Mutating an antibody Fv against a DUF177 domain-containing protein

The target was a DUF177 domain-containing protein from Acholeplasmataceae.

Target sequence: MKWSLQQLKKFNNEVHEFSYEPNLKARTLETHDILDIKSLHVEGTLKEISFNRFEVLFTITGILVLEDAVTLEEIDYPVDLECEEICDTQMNADEDIYFIEKNTLDLDELVWINIILHKPMRVSNSD

Starting Fv, numbered sequentially along its heavy (H:) and light (L:) chains: VH: QVQLVQSGAEVKKPGASVKVSCKASGYNIYNLEIHWVRQAPGQRLEWMGWIIHGFSGAKYSQKFQGRVTITRDTSASTAYMELSSLRSEDTAVYYCAGSGEEEDPFSYLLYWGQGTLVTVSS VL: DIQMTQSPSTLSASVGDRVTITCRASQSVEKYHAWYQQKPGKAPKLLIYDADKLQSGVPSRFSGSGSGTEFTLTISSLQPDDFATYYCQQEYDSSTTFGQGTKVEIK

All structures and outcomes here were computed, and none was tested at the bench.

The first variant, H:p.Ile52Leu, scored above the starting design. In CDR-H2, isoleucine had rested against target Gln7, whereas leucine also reached Trp3 and Phe11. Leucine branches farther from the backbone, which probably suited this aromatic patch. H:His53 also gained contact with target Trp3, and H:Glu101 with Met1 and the Lys2 backbone, although H:Glu33 lost its packing against Gln7 and H:Pro105 against Lys2. This variant became the parent.

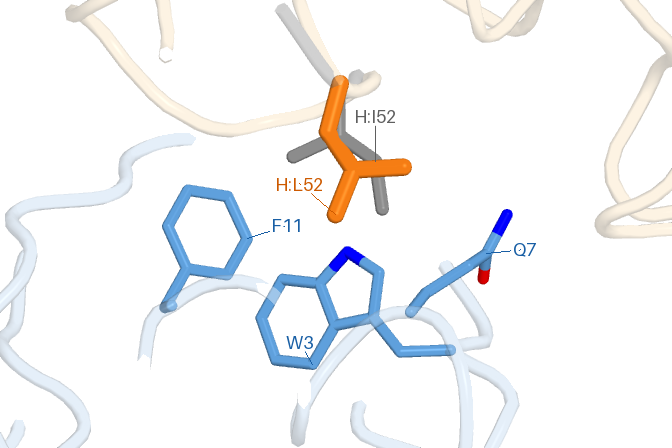
H:p.Ile52Leu beside target Trp3, Gln7 and Phe11, with the old side chain gray, the new one orange and target residues blue. In every panel, a dashed line is a polar contact in that particular model; the text goes by what most predictions agree on, which may be fewer bonds.

L:p.Asp93Gln + L:p.Thr96Gln was predicted to diminish binding relative to that parent. Both CDR-L3 positions only grazed target Lys10, before and after. Removing a negative charge near a lysine may have cost some attraction, and H:Glu101 also lost its hold on target Met1 and Lys2. Neither mutation was kept.

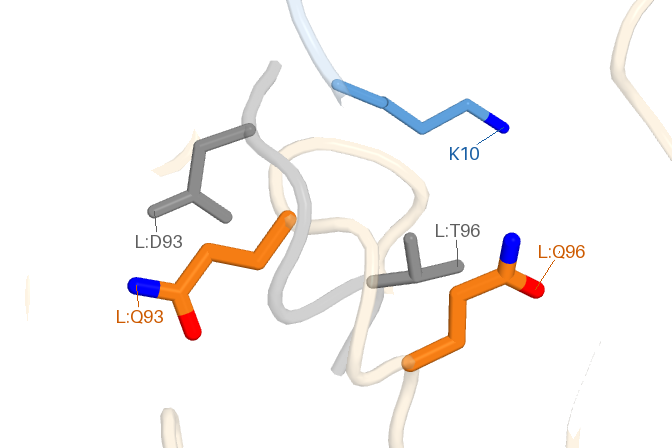
L:p.Asp93Gln + L:p.Thr96Gln near target Lys10.

H:p.Glu101Leu, in CDR-H3, scored below the parent. Glutamate had lain against target Met1 and hydrogen-bonded to the Lys2 backbone, while leucine found no lasting contact. A hydrocarbon side chain cannot accept a hydrogen bond, a likely reason for the drop, and the glutamate stayed.

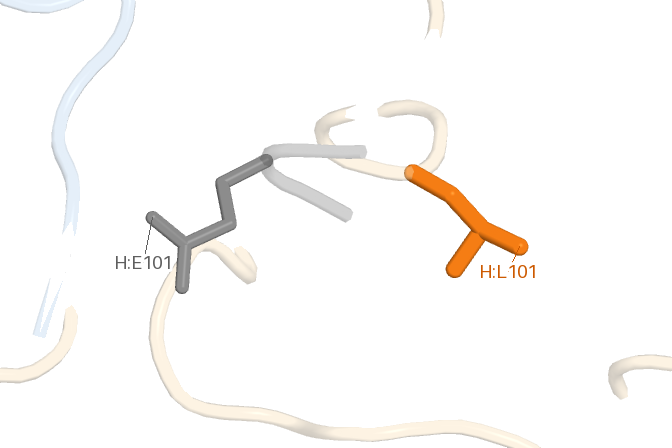
H:p.Glu101Leu, with the old binder superposed on the new pose and no target residue near enough to draw.

L:p.Ser94Leu was predicted to destabilize the complex and was dropped. The small CDR-L3 serine had sat against target Lys10, but leucine only brushed it. H:Ser107 and H:Tyr108 gained contact with target Gln6, while H:Tyr30 and H:His53 lost hydrogen bonds to the backbones of Ser19 and Lys2. The bulkier residue may have shifted the whole Fv, trading those bonds for less useful packing.

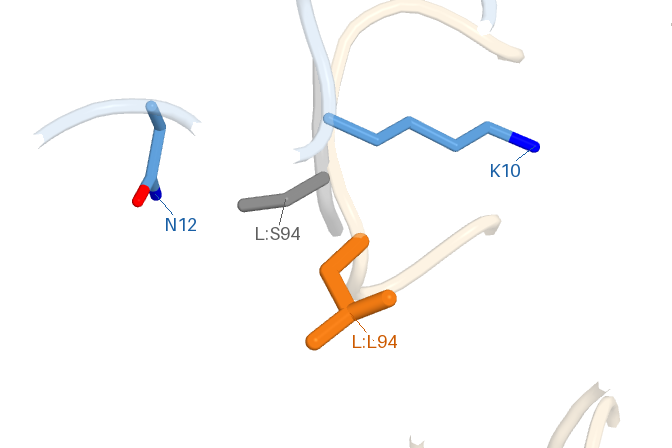
L:p.Ser94Leu with target Lys10 and Asn12.

With H:p.Gly54Asn, the design scored far below the parent. This CDR-H2 glycine had formed a backbone-to-backbone hydrogen bond with Ser19, in a target strand. Asparagine lost that bond and leaned against target Met1, while H:Tyr30 lost its bond to Ser19 and H:His53 let go of Trp3. A new salt bridge from H:Glu33 to target Lys10 did not compensate. Glycine, which stayed, probably allowed a close approach or a backbone shape that a side chain hindered.

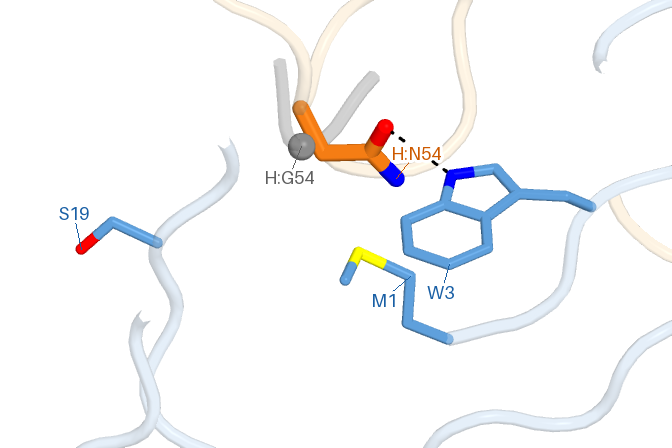
H:p.Gly54Asn among target Met1, Trp3 and Ser19.

The pair L:p.Asp93Gly + L:p.Thr96Lys was predicted to weaken binding and was discarded. Glycine, like aspartate, hardly met target Lys10, but the new lysine placed a positive charge close to it. Repulsion was a plausible cost, although the pair did not isolate it, and the contacts of H:Glu101 with target Met1 and Lys2 disappeared too.

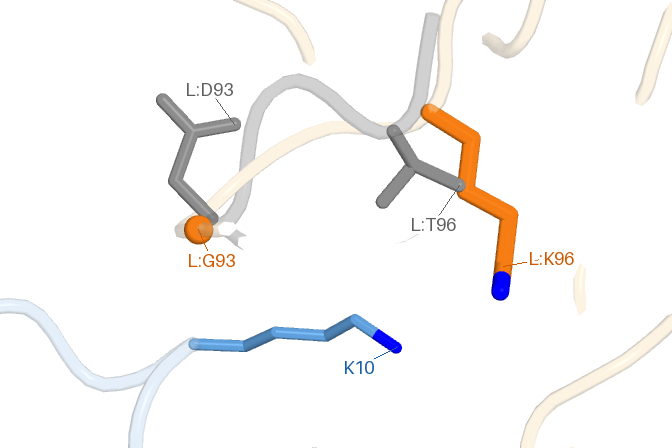
L:p.Asp93Gly + L:p.Thr96Lys around target Lys10.

H:p.Gly54Asp was predicted to destabilize the complex greatly. Where glycine had bonded to the target Ser19 backbone, aspartate gave no reliable binding mode from which to read contacts. Since neutral asparagine had also fared badly, charge alone was an unlikely explanation. The parent was unchanged.

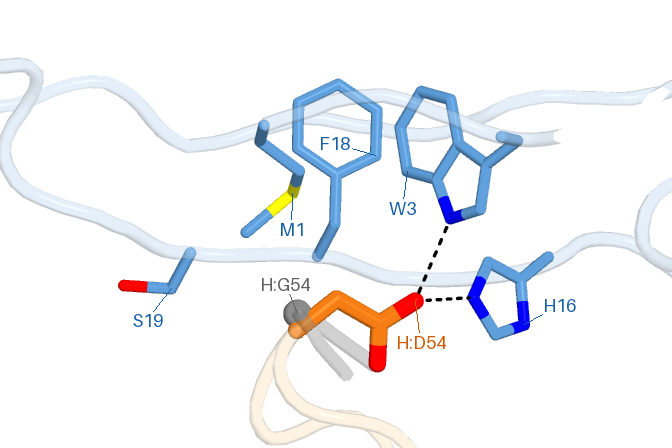
H:p.Gly54Asp with target Met1, Trp3, His16, Phe18 and Ser19.

H:p.Phe55Val + H:p.Glu101Leu scored far below the parent and was set aside. The CDR-H2 phenylalanine had nestled among target Trp3, Phe11, His16, Glu17, Phe18 and Leu46, whereas valine reached only Trp3 and Phe11. Leucine again lost the glutamate's contacts, and hydrogen bonds from H:Tyr30 and H:His53 to the target backbone vanished. Because H:p.Glu101Leu alone had cost less, underfilling this largely hydrophobic pocket probably added to the damage.

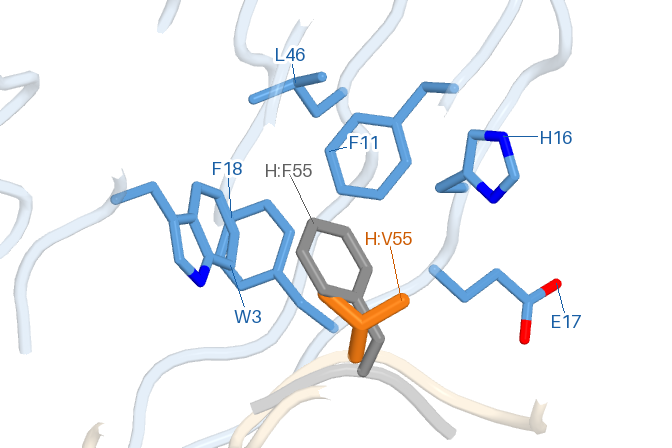
H:p.Phe55Val with target Trp3, Phe11, His16, Glu17, Phe18 and Leu46.

H:p.Lys59Asn + H:p.Ser107Gln was predicted to boost binding. In CDR-H2, lysine had only skimmed target Lys10, Asn12 and Glu14, while asparagine settled against Phe11 and removed a positive charge near Lys10. In CDR-H3, glutamine kept serine's contact with target Gln7 and added a hydrogen bond to Ser4, presumably through its longer reach. Either mutation could have driven the gain, and both passed into the new parent.

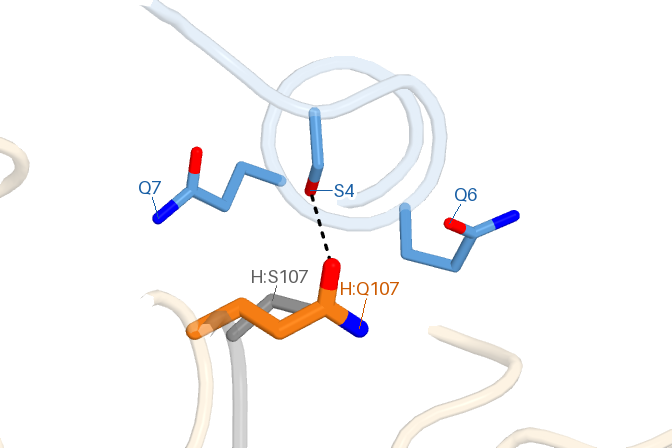
H:p.Ser107Gln beside target Ser4, Gln6 and Gln7.

For H:p.Gly54Pro + L:p.Tyr92Arg, predicted binding was sharply diminished, and the model could not place the Fv with confidence. Proline lacks the backbone NH and flexibility of the glycine that had paired with target Ser19. Arginine replaced a CDR-L3 tyrosine that had grazed target Gln6, adding positive charge toward a lysine-bearing helix. Either could have hurt, and neither was retained.

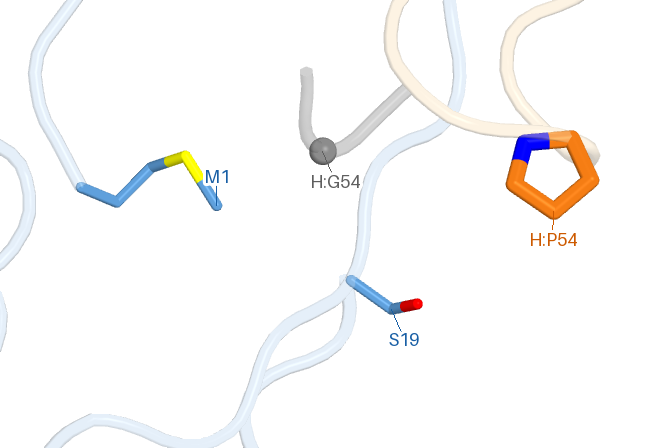
H:p.Gly54Pro near target Met1 and Ser19, with the variant superposed on the parent's pose.

H:p.Gly54Pro + H:p.Glu101Asp scored far below the parent, again without a dependable docking arrangement, and was dropped. Aspartate kept the charge of the glutamate that had bonded to the target Met1 backbone, but had less reach. The proline shared with the previous variant was the stronger suspect, though it was never tested alone.

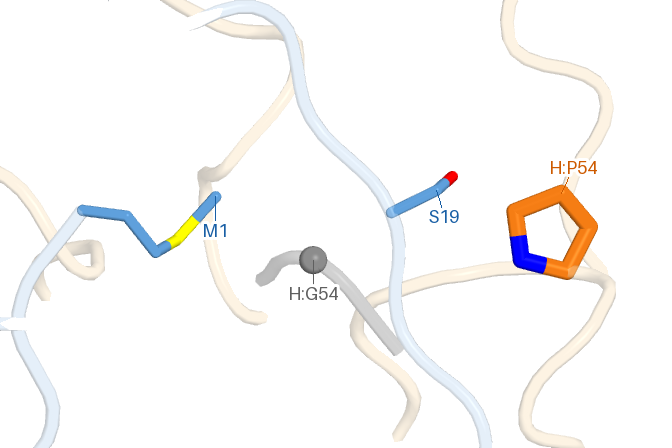
H:p.Gly54Pro in this variant, overlaid on the parent's pose beside target Met1 and Ser19.

H:p.Gly54Val + H:p.Glu101Ser was predicted to destabilize the complex severely and was not kept. Valine preserved the backbone bond to target Ser19 and added contacts with Met1, Trp3 and Tyr20. However, H:Tyr30 lost its grip on Ser19, and serine gave up the glutamate's hold on Met1. Gains in packing for H:Glu33, H:Pro105 and H:Gln107 did not offset this. A side chain at H:54 may have displaced its neighbors even with its own backbone bond intact.

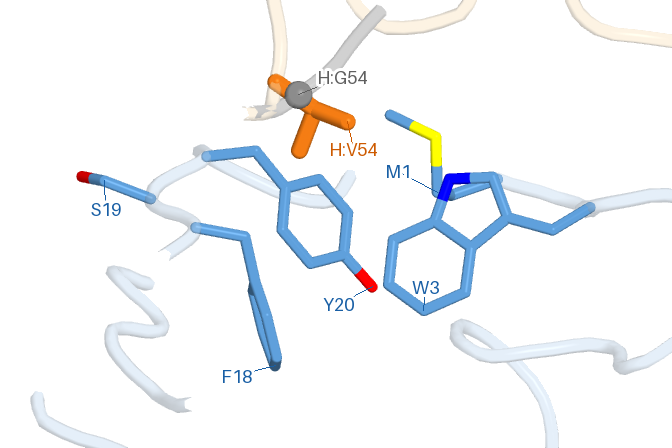
H:p.Gly54Val among target Met1, Trp3, Phe18, Ser19 and Tyr20.

L:p.Tyr32Asp + L:p.Thr96Ser scored below the parent, which stayed in place. The CDR-L1 tyrosine had lain against target Gln6 and hydrogen-bonded to Asn103. Aspartate kept contact with Gln6 and bonded to it, but lost Asn103, probably for lack of length. Serine, like threonine, only brushed target Lys10, so the contacts pointed toward the lost tyrosine without proving it responsible.

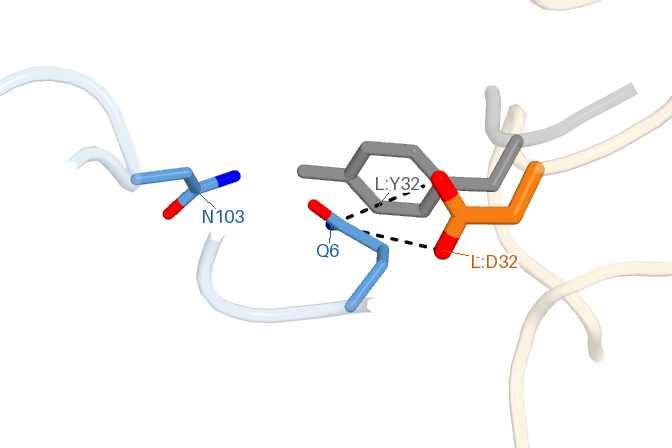
L:p.Tyr32Asp with target Gln6 and Asn103.

H:p.Leu52Ile + H:p.Gly54Gln was predicted to diminish binding greatly and left the Fv's position uncertain. It removed both the leucine that spanned target Trp3, Gln7 and Phe11 and the glycine that paired with Ser19. Earlier single mutations suggested a cost for each, probably larger for the glycine. Both parent residues remained.

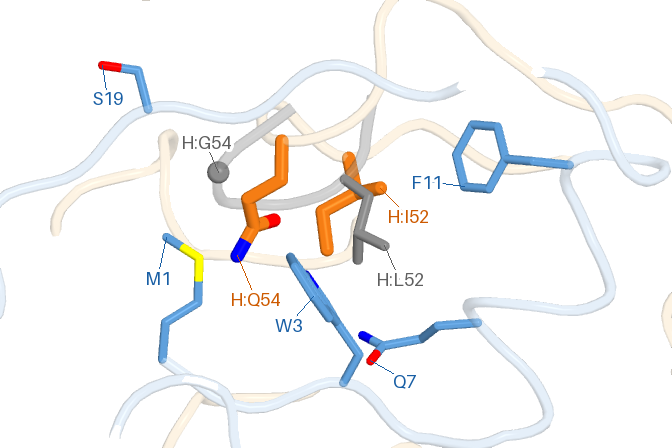
H:p.Leu52Ile + H:p.Gly54Gln with target Met1, Trp3, Gln7, Phe11 and Ser19.

H:p.Phe106Ala + L:p.Tyr92Asp was predicted to stabilize the complex. The CDR-H3 phenylalanine had pressed against target Trp3, Ser4 and Gln7, while alanine scarcely reached Gln7. Aspartate turned the tyrosine's glancing contact with target Gln6 into a hydrogen bond and formed a salt bridge with Lys9. Framework H:Trp47 and the L:Asp93 backbone engaged target Lys10 as L:Ser94 released it. Charge complementarity was an appealing explanation, but the smaller alanine might also have let the loops settle. The pair was carried forward as the parent.

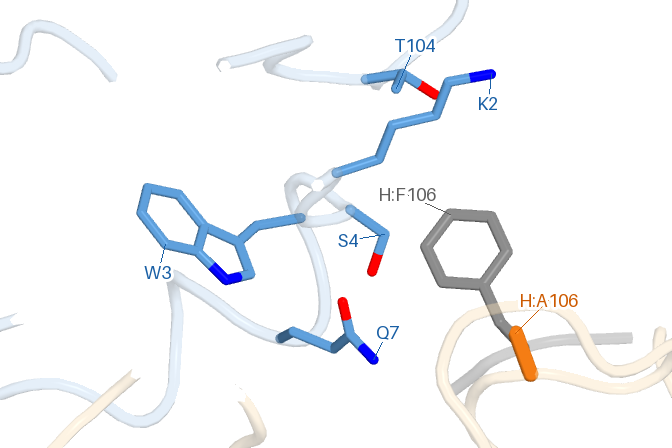
H:p.Phe106Ala with target Lys2, Trp3, Ser4, Gln7 and Thr104.

H:p.Ser56Val + L:p.Thr96Leu scored far below this parent and was discarded. In CDR-H2, valine retained serine's backbone bond to target Glu17 and added packing against Glu17 and Phe18, though H:Phe55 lost contact with Glu17. L:Thr96 had by now formed a hydrogen bond to target Lys10, which leucine could not replace. H:Trp47 also left Lys10, and H:Tyr30 lost a bond to Ser19. The lysine seemed to prefer a polar neighbor.

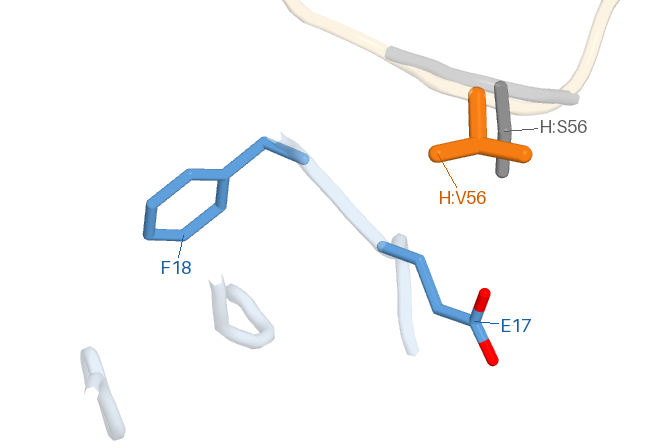
H:p.Ser56Val against target Glu17 and Phe18.

H:p.Asn31Tyr + H:p.Ser56Val was predicted to diminish binding and was not adopted. The CDR-H1 asparagine had made no persistent contact, whereas tyrosine reached target Met1. Valine behaved as before, H:Phe55 again lost target Glu17, and H:Asn59 gained a bond to the Lys10 backbone. These mostly added contacts did not explain the decline, although valine may have crowded the phenylalanine in both variants.

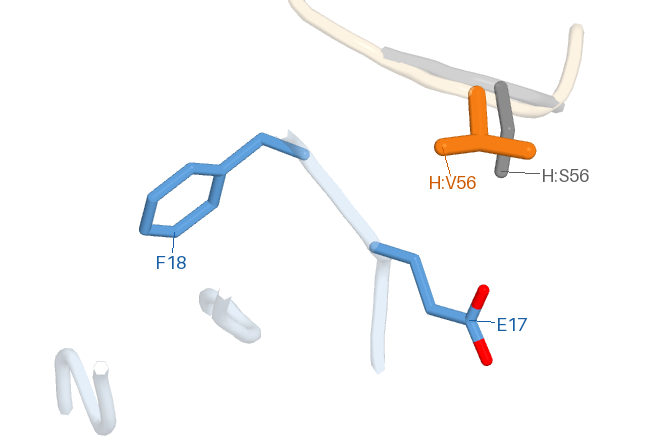
H:p.Ser56Val in this variant, beside target Glu17 and Phe18.

The best design overall carried H:p.Ile52Leu + H:p.Lys59Asn + H:p.Phe106Ala + H:p.Ser107Gln + L:p.Tyr92Asp. It scored far above the start, with a confidently predicted interface.

Final sequence: VH: QVQLVQSGAEVKKPGASVKVSCKASGYNIYNLEIHWVRQAPGQRLEWMGWILHGFSGANYSQKFQGRVTITRDTSASTAYMELSSLRSEDTAVYYCAGSGEEEDPAQYLLYWGQGTLVTVSS VL: DIQMTQSPSTLSASVGDRVTITCRASQSVEKYHAWYQQKPGKAPKLLIYDADKLQSGVPSRFSGSGSGTEFTLTISSLQPDDFATYYCQQEDDSSTTFGQGTKVEIK

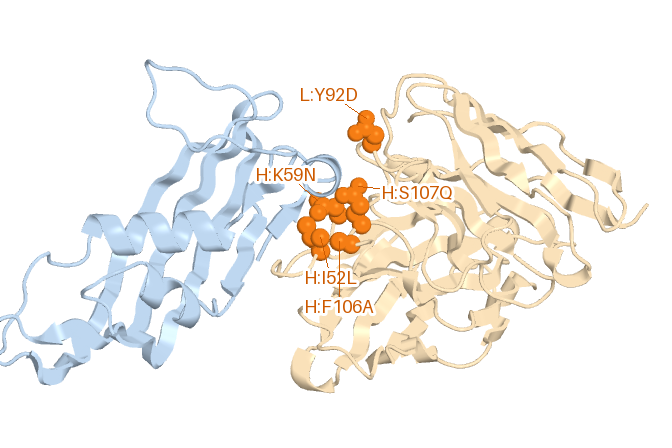
The final complex, with the target pale blue, the binder pale orange and side chains differing from the start as orange spheres.

For this target, the predictions favored a CDR-H2 that paired with the strand at Glu17 and Ser19 through H:Ser56 and H:Gly54, while H:Leu52 and the large ring of H:Phe55 covered the patch around target Trp3 and Phe11. H:Tyr30 and H:His53 supplied flanking hydrogen bonds, and H:Glu101 offered a long polar side chain to the backbone of target Met1 and Lys2.

Around target Ser4, Gln6, Gln7, Lys9 and Lys10, the predictions favored polar and acidic partners: H:Glu33, H:Gln107, L:Glu91, L:Asp92, L:Asp93 and L:Thr96, with L:Tyr32 reaching across to target Asn103. They disfavored every replacement tried for H:Gly54, and variants that shrank H:Phe55, put valine at H:56, replaced H:Glu101, or brought leucine or positive charge into CDR-L3. Several of those preferences rested on paired mutations, but added contacts repeatedly brought no predicted benefit when the existing backbone hydrogen bonds were disturbed.